Researcher: A methionine sits among the helices of the target, bacterioferritin from Brocadia, with a small helical binder modelled against it.

The target sequence is: MGKINEKIYKVLCEIYAAEIGAVGIYMDQHTKCADMGYQKLADMLKTDAVDEMKHAEMLAERILMLGATVKYQKHLLPEEKQCDIVAMLKLNINIEIEAIERLNSGITLCFDEKDHGSRMLLEEILKSEEKHLSELQTKVNHIEKFGNQYMVGHLI

The starting minibinder is: DDSPEELRPFALRWAANFARHFLRYFAENGGFDLDDDDEAAEELEEDLPFFLRILSFALDIYNQ

The two are predicted to dock like this:
């Protein structure tokens, strides 16, 4: 029984912490949007939060399979007082971009360290985060192009 | 996968696992011994509100 590769362990825990941070941010935004009457947007944010919860679970299970324990690392959260819908969506776009960059770096590390099981896991998460980013960009583009028409038609 | 019937047991299991991971971390870093190191205890106390907030979100999903 060998020790977990410390480079892999560090990266899996860092990604786990970022996923937990994203759960918190997206669920807080869900609550705020529901309170504001943007129920369709609130539902999307909850779906995104649940996806991040699933990613965190996958990472925790991988860490345990590799013979280590999940180490909690606090991930910095953006400011919680976002009230502007467009600003909130742009914040989420940045969160997803940073997640994608982190996952791509982790994938390269896993490949170089010959941990292809972890690499495949991170690639699955990457696909999910790329889908999140695409959906966020589309919503921002629609709001910027159609304004109130889009907001009324898709947010009530 | 995301139906209320599937989401509720997922949220409960997830919350239990998340709590277990955090409590292990909390214990391993002196969280139950507040007299060891004021600086370490202070940092850990700052983590507790974040942990409770995440756990609360998972339980909110369960109760929907």
């Amino acid at each position: 029984m060998g020790k977990i590769n410390e480079k892999i362990y560090k990266v899996l825990c860092e990604i786990y912490a970022a996923e937990i941070g994203a759960v918190g941010i997206y669920m807080d935004q869900h609550t705020k949007c529901a309170d504001m009457g943007y129920q369709k947007l609130a539902d999307m944010l909850k779906t995104d939060a649940v996806d991040e919860m699933k990613h965190a679970e996958m990472l925790a299970e991988r860490i345990l399979m590799l013979g280590a324990t999940v180490k909690y690392q606090k991930h910095l959260l953006p400011e919680e007082k976002q009230c502007d819908i467009v600003a909130m969506l742009k914040l989420n776009i940045n969160i997803e971009i940073e997640a994608i960059e982190r996952l791509n770096s982790g994938i390269t590390l896993c490949f170089d360290e010959k941990d292809h099981g972890s690499r495949m896991l991170l690639e699955e998460i990457l696909k999910s985060e790329e889908k999140h980013l695409s959906e966020l960009q589309t919503k921002v583009n629609h709001i910027e192009k159609f304004g109130n028409q889009y907001m009324v038609g898709h947010l009530i | 996968d995301d139906s209320p019937e599937e989401l509720r047991p997922f949220a409960l299991r997830w919350a239990a696992n998340f709590a277990r991971h955090f409590l292990r971390y909390f214990a391993e870093n002196g969280g139950f011994d507040l007299d060891d190191d004021d600086e370490a205890a202070e940092e850990l106390e700052e983590d507790l509100p974040f942990f409770l907030r995440i756990l609360s979100f998972a339980l909110d999903i369960y109760n929907q």

How do they meet?

Modeller: Every structure and binding effect here is computed, not measured. The binder lays two helices across that methionine, M53, and the target's I20, M27 and Y72, with the charged D28, K54 and E57 nearby. The starting design is the baseline until a change improves on it.

Researcher: What does W14I do in the binder's first helix?

Modeller: Computed binding goes down sharply. W14 rests against the target's I20 and M53 and hydrogen-bonds to the M53 backbone. Isoleucine is smaller and cannot donate that bond, and the design has no reliable predicted placement.

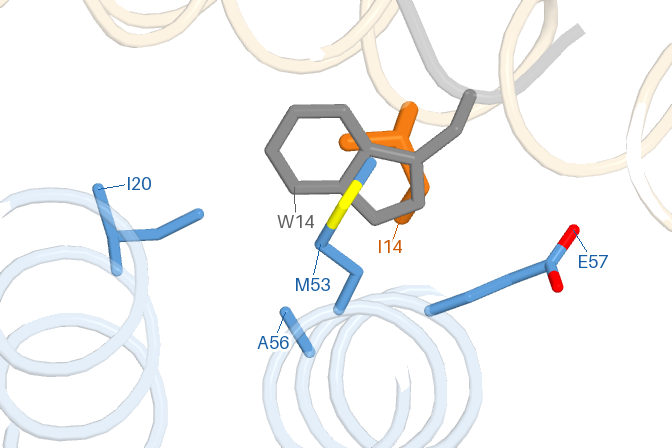
W14I near target I20, M53, A56 and E57, with the old side chain gray, the new one orange and target residues blue. These views use one predicted model apiece and draw its polar contacts as dashes; only those that persist from model to model count as bonds in the text.

Researcher: And W14V?

Modeller: This too is expected to hurt badly, and again the binder's position is uncertain. Valine is shorter still, so a hydrophobic side chain alone seems unable to replace tryptophan's broad ring and polar NH.

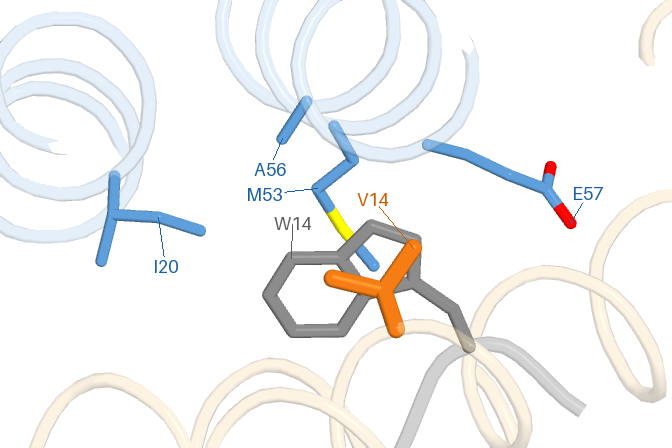
W14V with target I20, M53, A56 and E57.

Researcher: How about its neighbour, with R13Y?

Modeller: Predicted affinity falls. R13 forms a salt bridge with the target's E57. Tyrosine lies against that glutamate and hydrogen-bonds to it, but a neutral hydroxyl is probably a poorer partner than a positive charge.

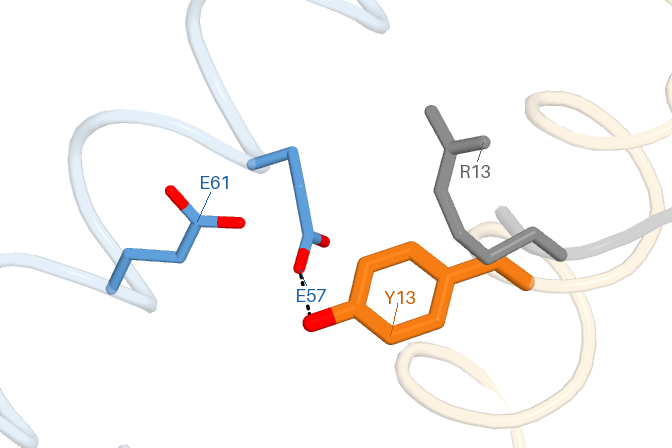
R13Y beside target E57 and E61.

Researcher: What comes of F57N, in the binder's second helix?

Modeller: Computed binding stays about level. The phenylalanine covers the target's G24, M27 and D28. Asparagine keeps M27 and hydrogen-bonds to D28, while binder F10 gains contact with target V50 and binder Q64 bonds to target H30. These gains may offset the lost ring. F57 stays in the baseline.

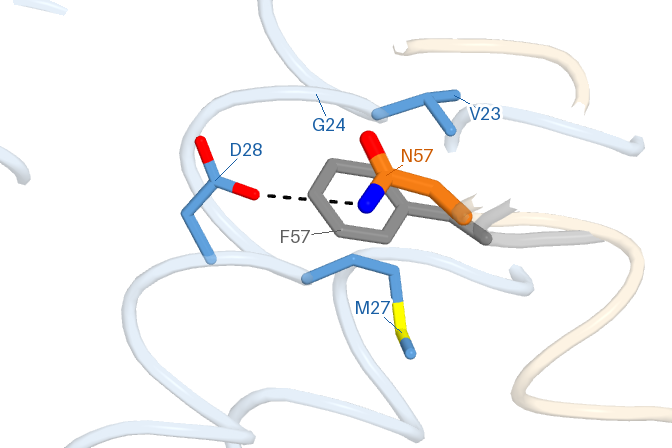
F57N with target V23, G24, M27 and D28.

Researcher: And A58K, one position along?

Modeller: Predicted affinity falls steeply. A58 only grazes the target's M53, and with lysine no dependable complex emerges. There may be no room for a long, charged side chain by that hydrophobic surface, though without a pose this is a guess.

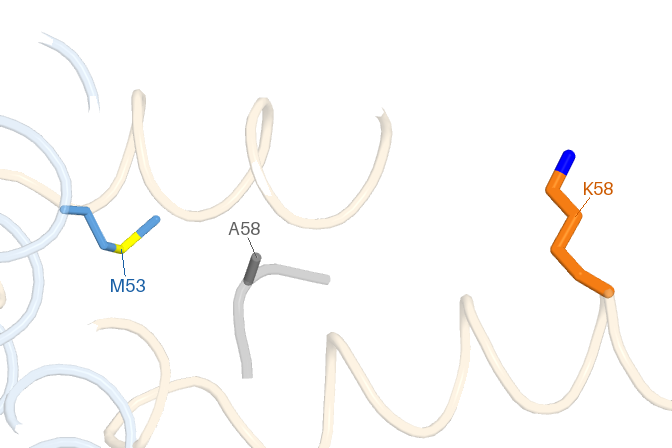
A58K near target M53, with the variant laid onto the earlier design's pose.

Researcher: What about R13P?

Modeller: It is expected to hurt severely. Proline makes no lasting target contact, so the bridge to E57 goes, and the binder shifts. Its D2 loses target K54 and its F10 loses M53 and K54, although W14 and F18 find new contacts. Proline lacks a backbone NH and may also distort the helix, which could explain why it fares worse than tyrosine.

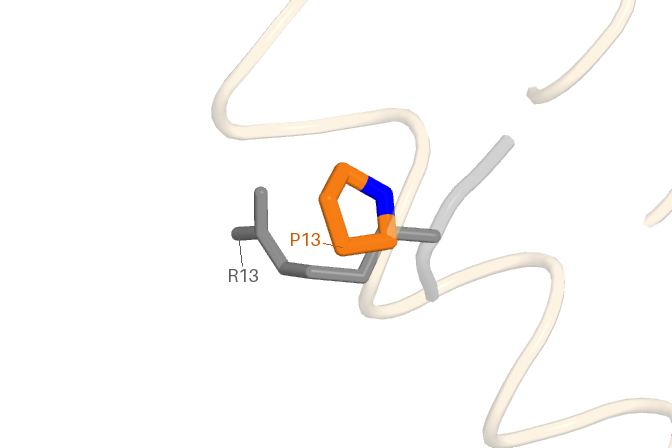
R13P, with the old binder laid onto the new pose and no target residue close enough to draw.

Researcher: How does D2E fare, in the binder's N-terminal loop?

Modeller: Computed binding goes up. Aspartate and glutamate both form a salt bridge with the target's K54, and elsewhere binder F50 loses contact with target Y72, so the contacts alone don't explain the gain. The extra methylene may let the charges meet more comfortably. The design with E2 becomes the baseline.

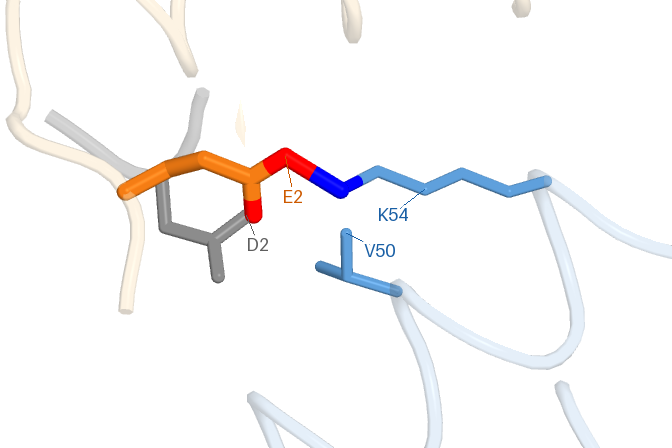
D2E with target V50 and K54.

Researcher: What if F51H goes into the second helix?

Modeller: Predicted affinity falls. F51 touches the target's Y72 and Q73, whereas histidine holds only Y72. Binder F22 also loses Y72 and L7 loses V50, despite new contacts from F50 and I54. The smaller, more polar ring probably fits this target loop less well.

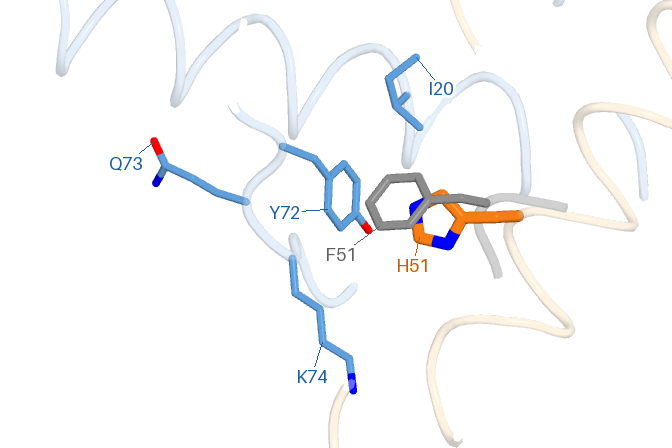
F51H among target I20, Y72, Q73 and K74.

Researcher: And Y25I, toward the end of the first helix?

Modeller: Computed binding goes down a long way. Y25 lies along the target's K71 and Y72, but isoleucine reaches only Y72. Here too binder F22 and L7 lose their contacts, while I54 gains target M27. A short, branched side chain seems unable to span the loop.

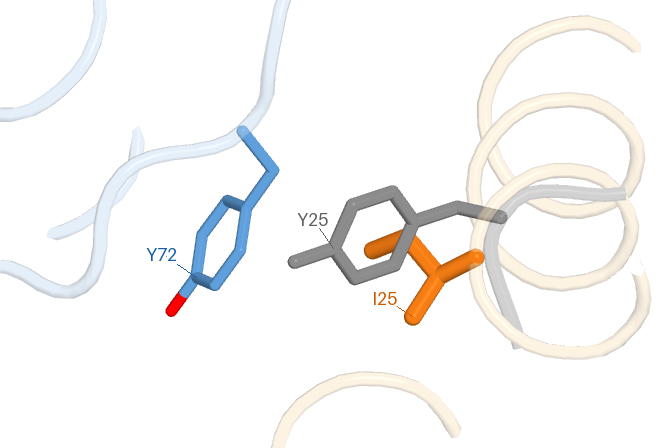
Y25I beside target Y72, with the old binder laid onto the new pose.

Researcher: What happens with F50L?

Modeller: Predicted affinity falls heavily. From the second helix, F50 reaches both the target's I20 and its loop residue K74. Leucine loses these and touches L77 instead. It is still hydrophobic, which suggests that the ring's size and flat shape matter.

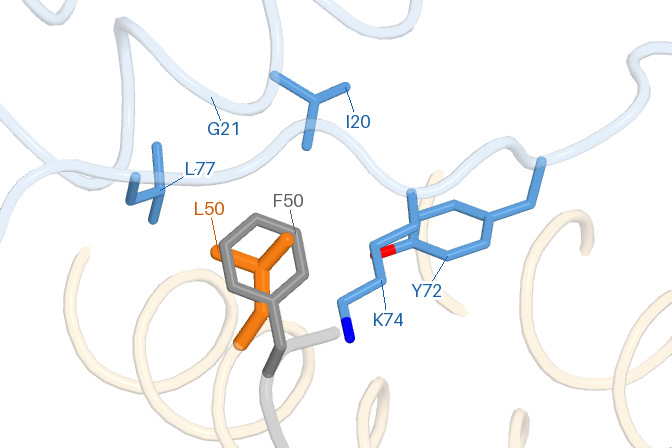
F50L with target I20, G21, Y72, K74 and L77.

Researcher: How does F57Y compare?

Modeller: It is expected to make little difference. Tyrosine keeps the contacts with target G24, M27 and D28 and adds a hydrogen bond to D28, while binder F50 regains Y72. As with asparagine, that bond brings no clear gain, perhaps because water already satisfies the aspartate. The baseline keeps F57.

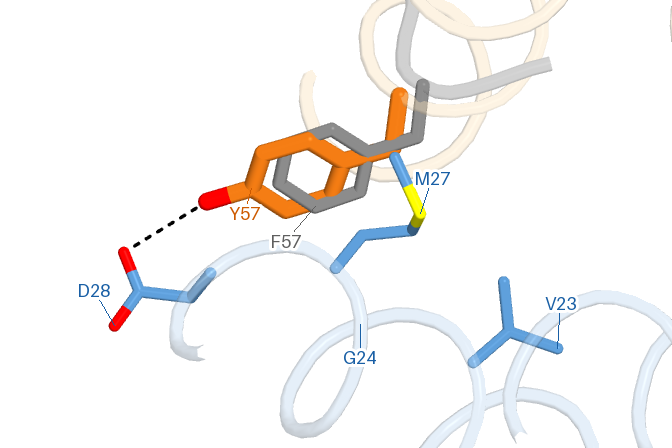
F57Y against target V23, G24, M27 and D28.

Researcher: And Y25F?

Modeller: Computed binding goes down, though less than with isoleucine. Phenylalanine still meets the target's K71 and Y72, and binder H21 gains contact with target L64. The ring seems to preserve part of tyrosine's contribution, but the contacts don't reveal what the hydroxyl adds.

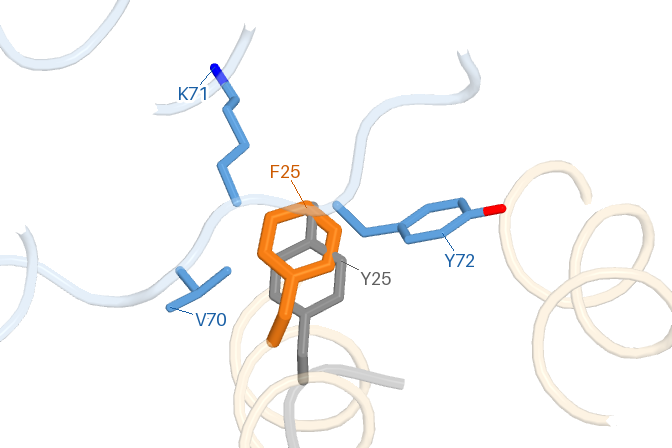
Y25F with target V70, K71 and Y72.

Researcher: What does H21Q do, a helical turn earlier?

Modeller: Predicted affinity rises. In the baseline, H21 only brushes the target's L64 and Y72, and glutamine is just as lightly engaged, with A60 and Y72. No firm new contact accounts for the gain, though a flexible amide may be easier to accommodate than a rigid ring. Q21 joins E2 in the baseline.

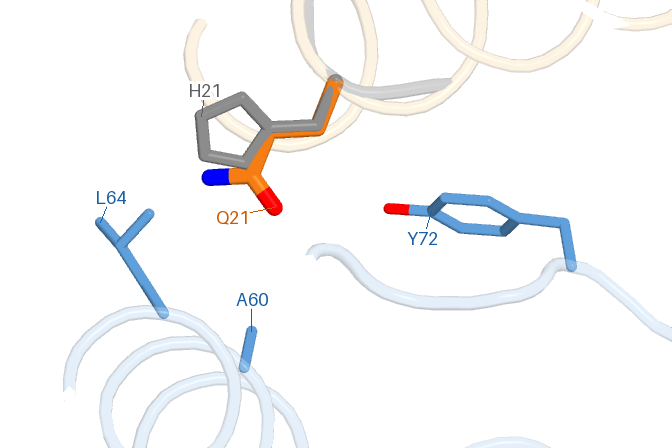
H21Q near target A60, L64 and Y72.

Researcher: What about F10Y, early in that helix?

Modeller: The change is expected to hurt greatly. F10 nestles against the target's V50, M53 and K54, and with tyrosine the binder cannot be placed with confidence. Only a hydroxyl is added, so I infer that this spot lacks either room or a polar partner for it.

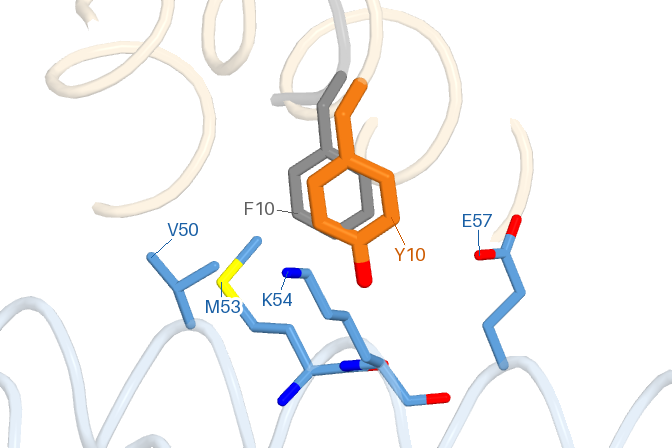
F10Y with target V50, M53, K54 and E57.

Researcher: And F18L?

Modeller: Computed binding goes down markedly. F18, in the middle of the first helix, touches the target's I20 and Y72, while leucine just skims I20. Binder L7 and F10 lose V50, and W14 loses E57. New contacts, including a hydrogen bond from binder Q21 to target Y16, apparently cannot make up for the missing ring.

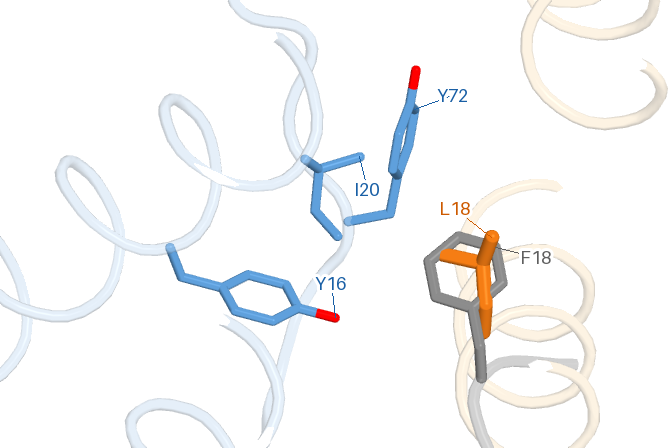
F18L among target Y16, I20 and Y72.

Researcher: How does W14F fare?

Modeller: Predicted affinity falls by a wide margin. Phenylalanine still meets the target's I20 and M53, but loses E57 and the hydrogen bond to the M53 backbone. Other contacts rearrange: binder D47 gains a salt bridge to target K74, for instance, while L7 and F10 lose V50 and Y25 loses K71. Taken with isoleucine and valine, this suggests that tryptophan's bulk, its NH or both are needed.

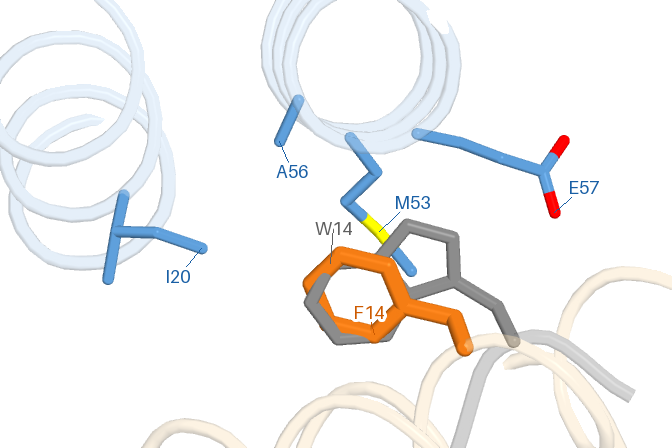
W14F with target I20, M53, A56 and E57.

Researcher: Which design comes out best overall?

Modeller: The one carrying D2E/H21Q, which has higher predicted affinity than the start and a confidently modelled interface.

Its sequence is: DESPEELRPFALRWAANFARQFLRYFAENGGFDLDDDDEAAEELEEDLPFFLRILSFALDIYNQ

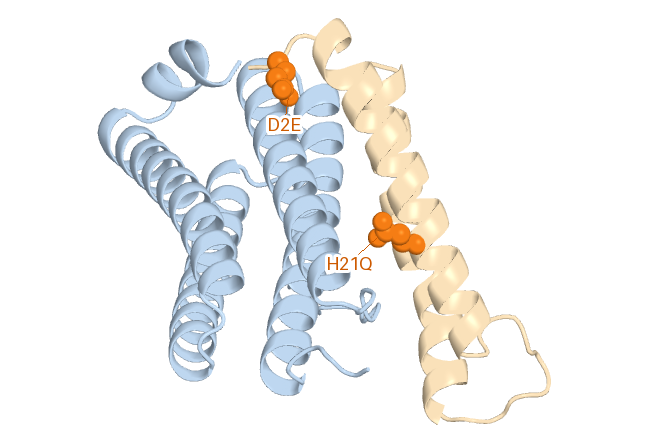
The final complex, with the target pale blue, the binder pale orange and the changed side chains E2 and Q21 as orange spheres.

Researcher: So what does this target want from a binder?

Modeller: The predictions favor aromatic side chains over its hydrophobic centre. On the binder, that means W14 on target I20 and M53, bonded to the M53 backbone, with F10 on V50, M53 and K54, and F18 and F50 around I20. Binder Y25 and F51 suit the target loop around Y72.

Around that centre they favor complementary charges: binder R13 for target E57, and glutamate over aspartate at binder position 2 for target K54. Glutamine is preferred to histidine at binder position 21, while position 57 accepts phenylalanine, tyrosine or asparagine about equally.

They argue against swapping the binder's rings at 14, 18, 25 and 50 for smaller aliphatic side chains, and against proline at 13, lysine at 58 or histidine at 51. Even similar rings are not interchangeable in the models, which disfavor phenylalanine at 14 or 25 and tyrosine at 10.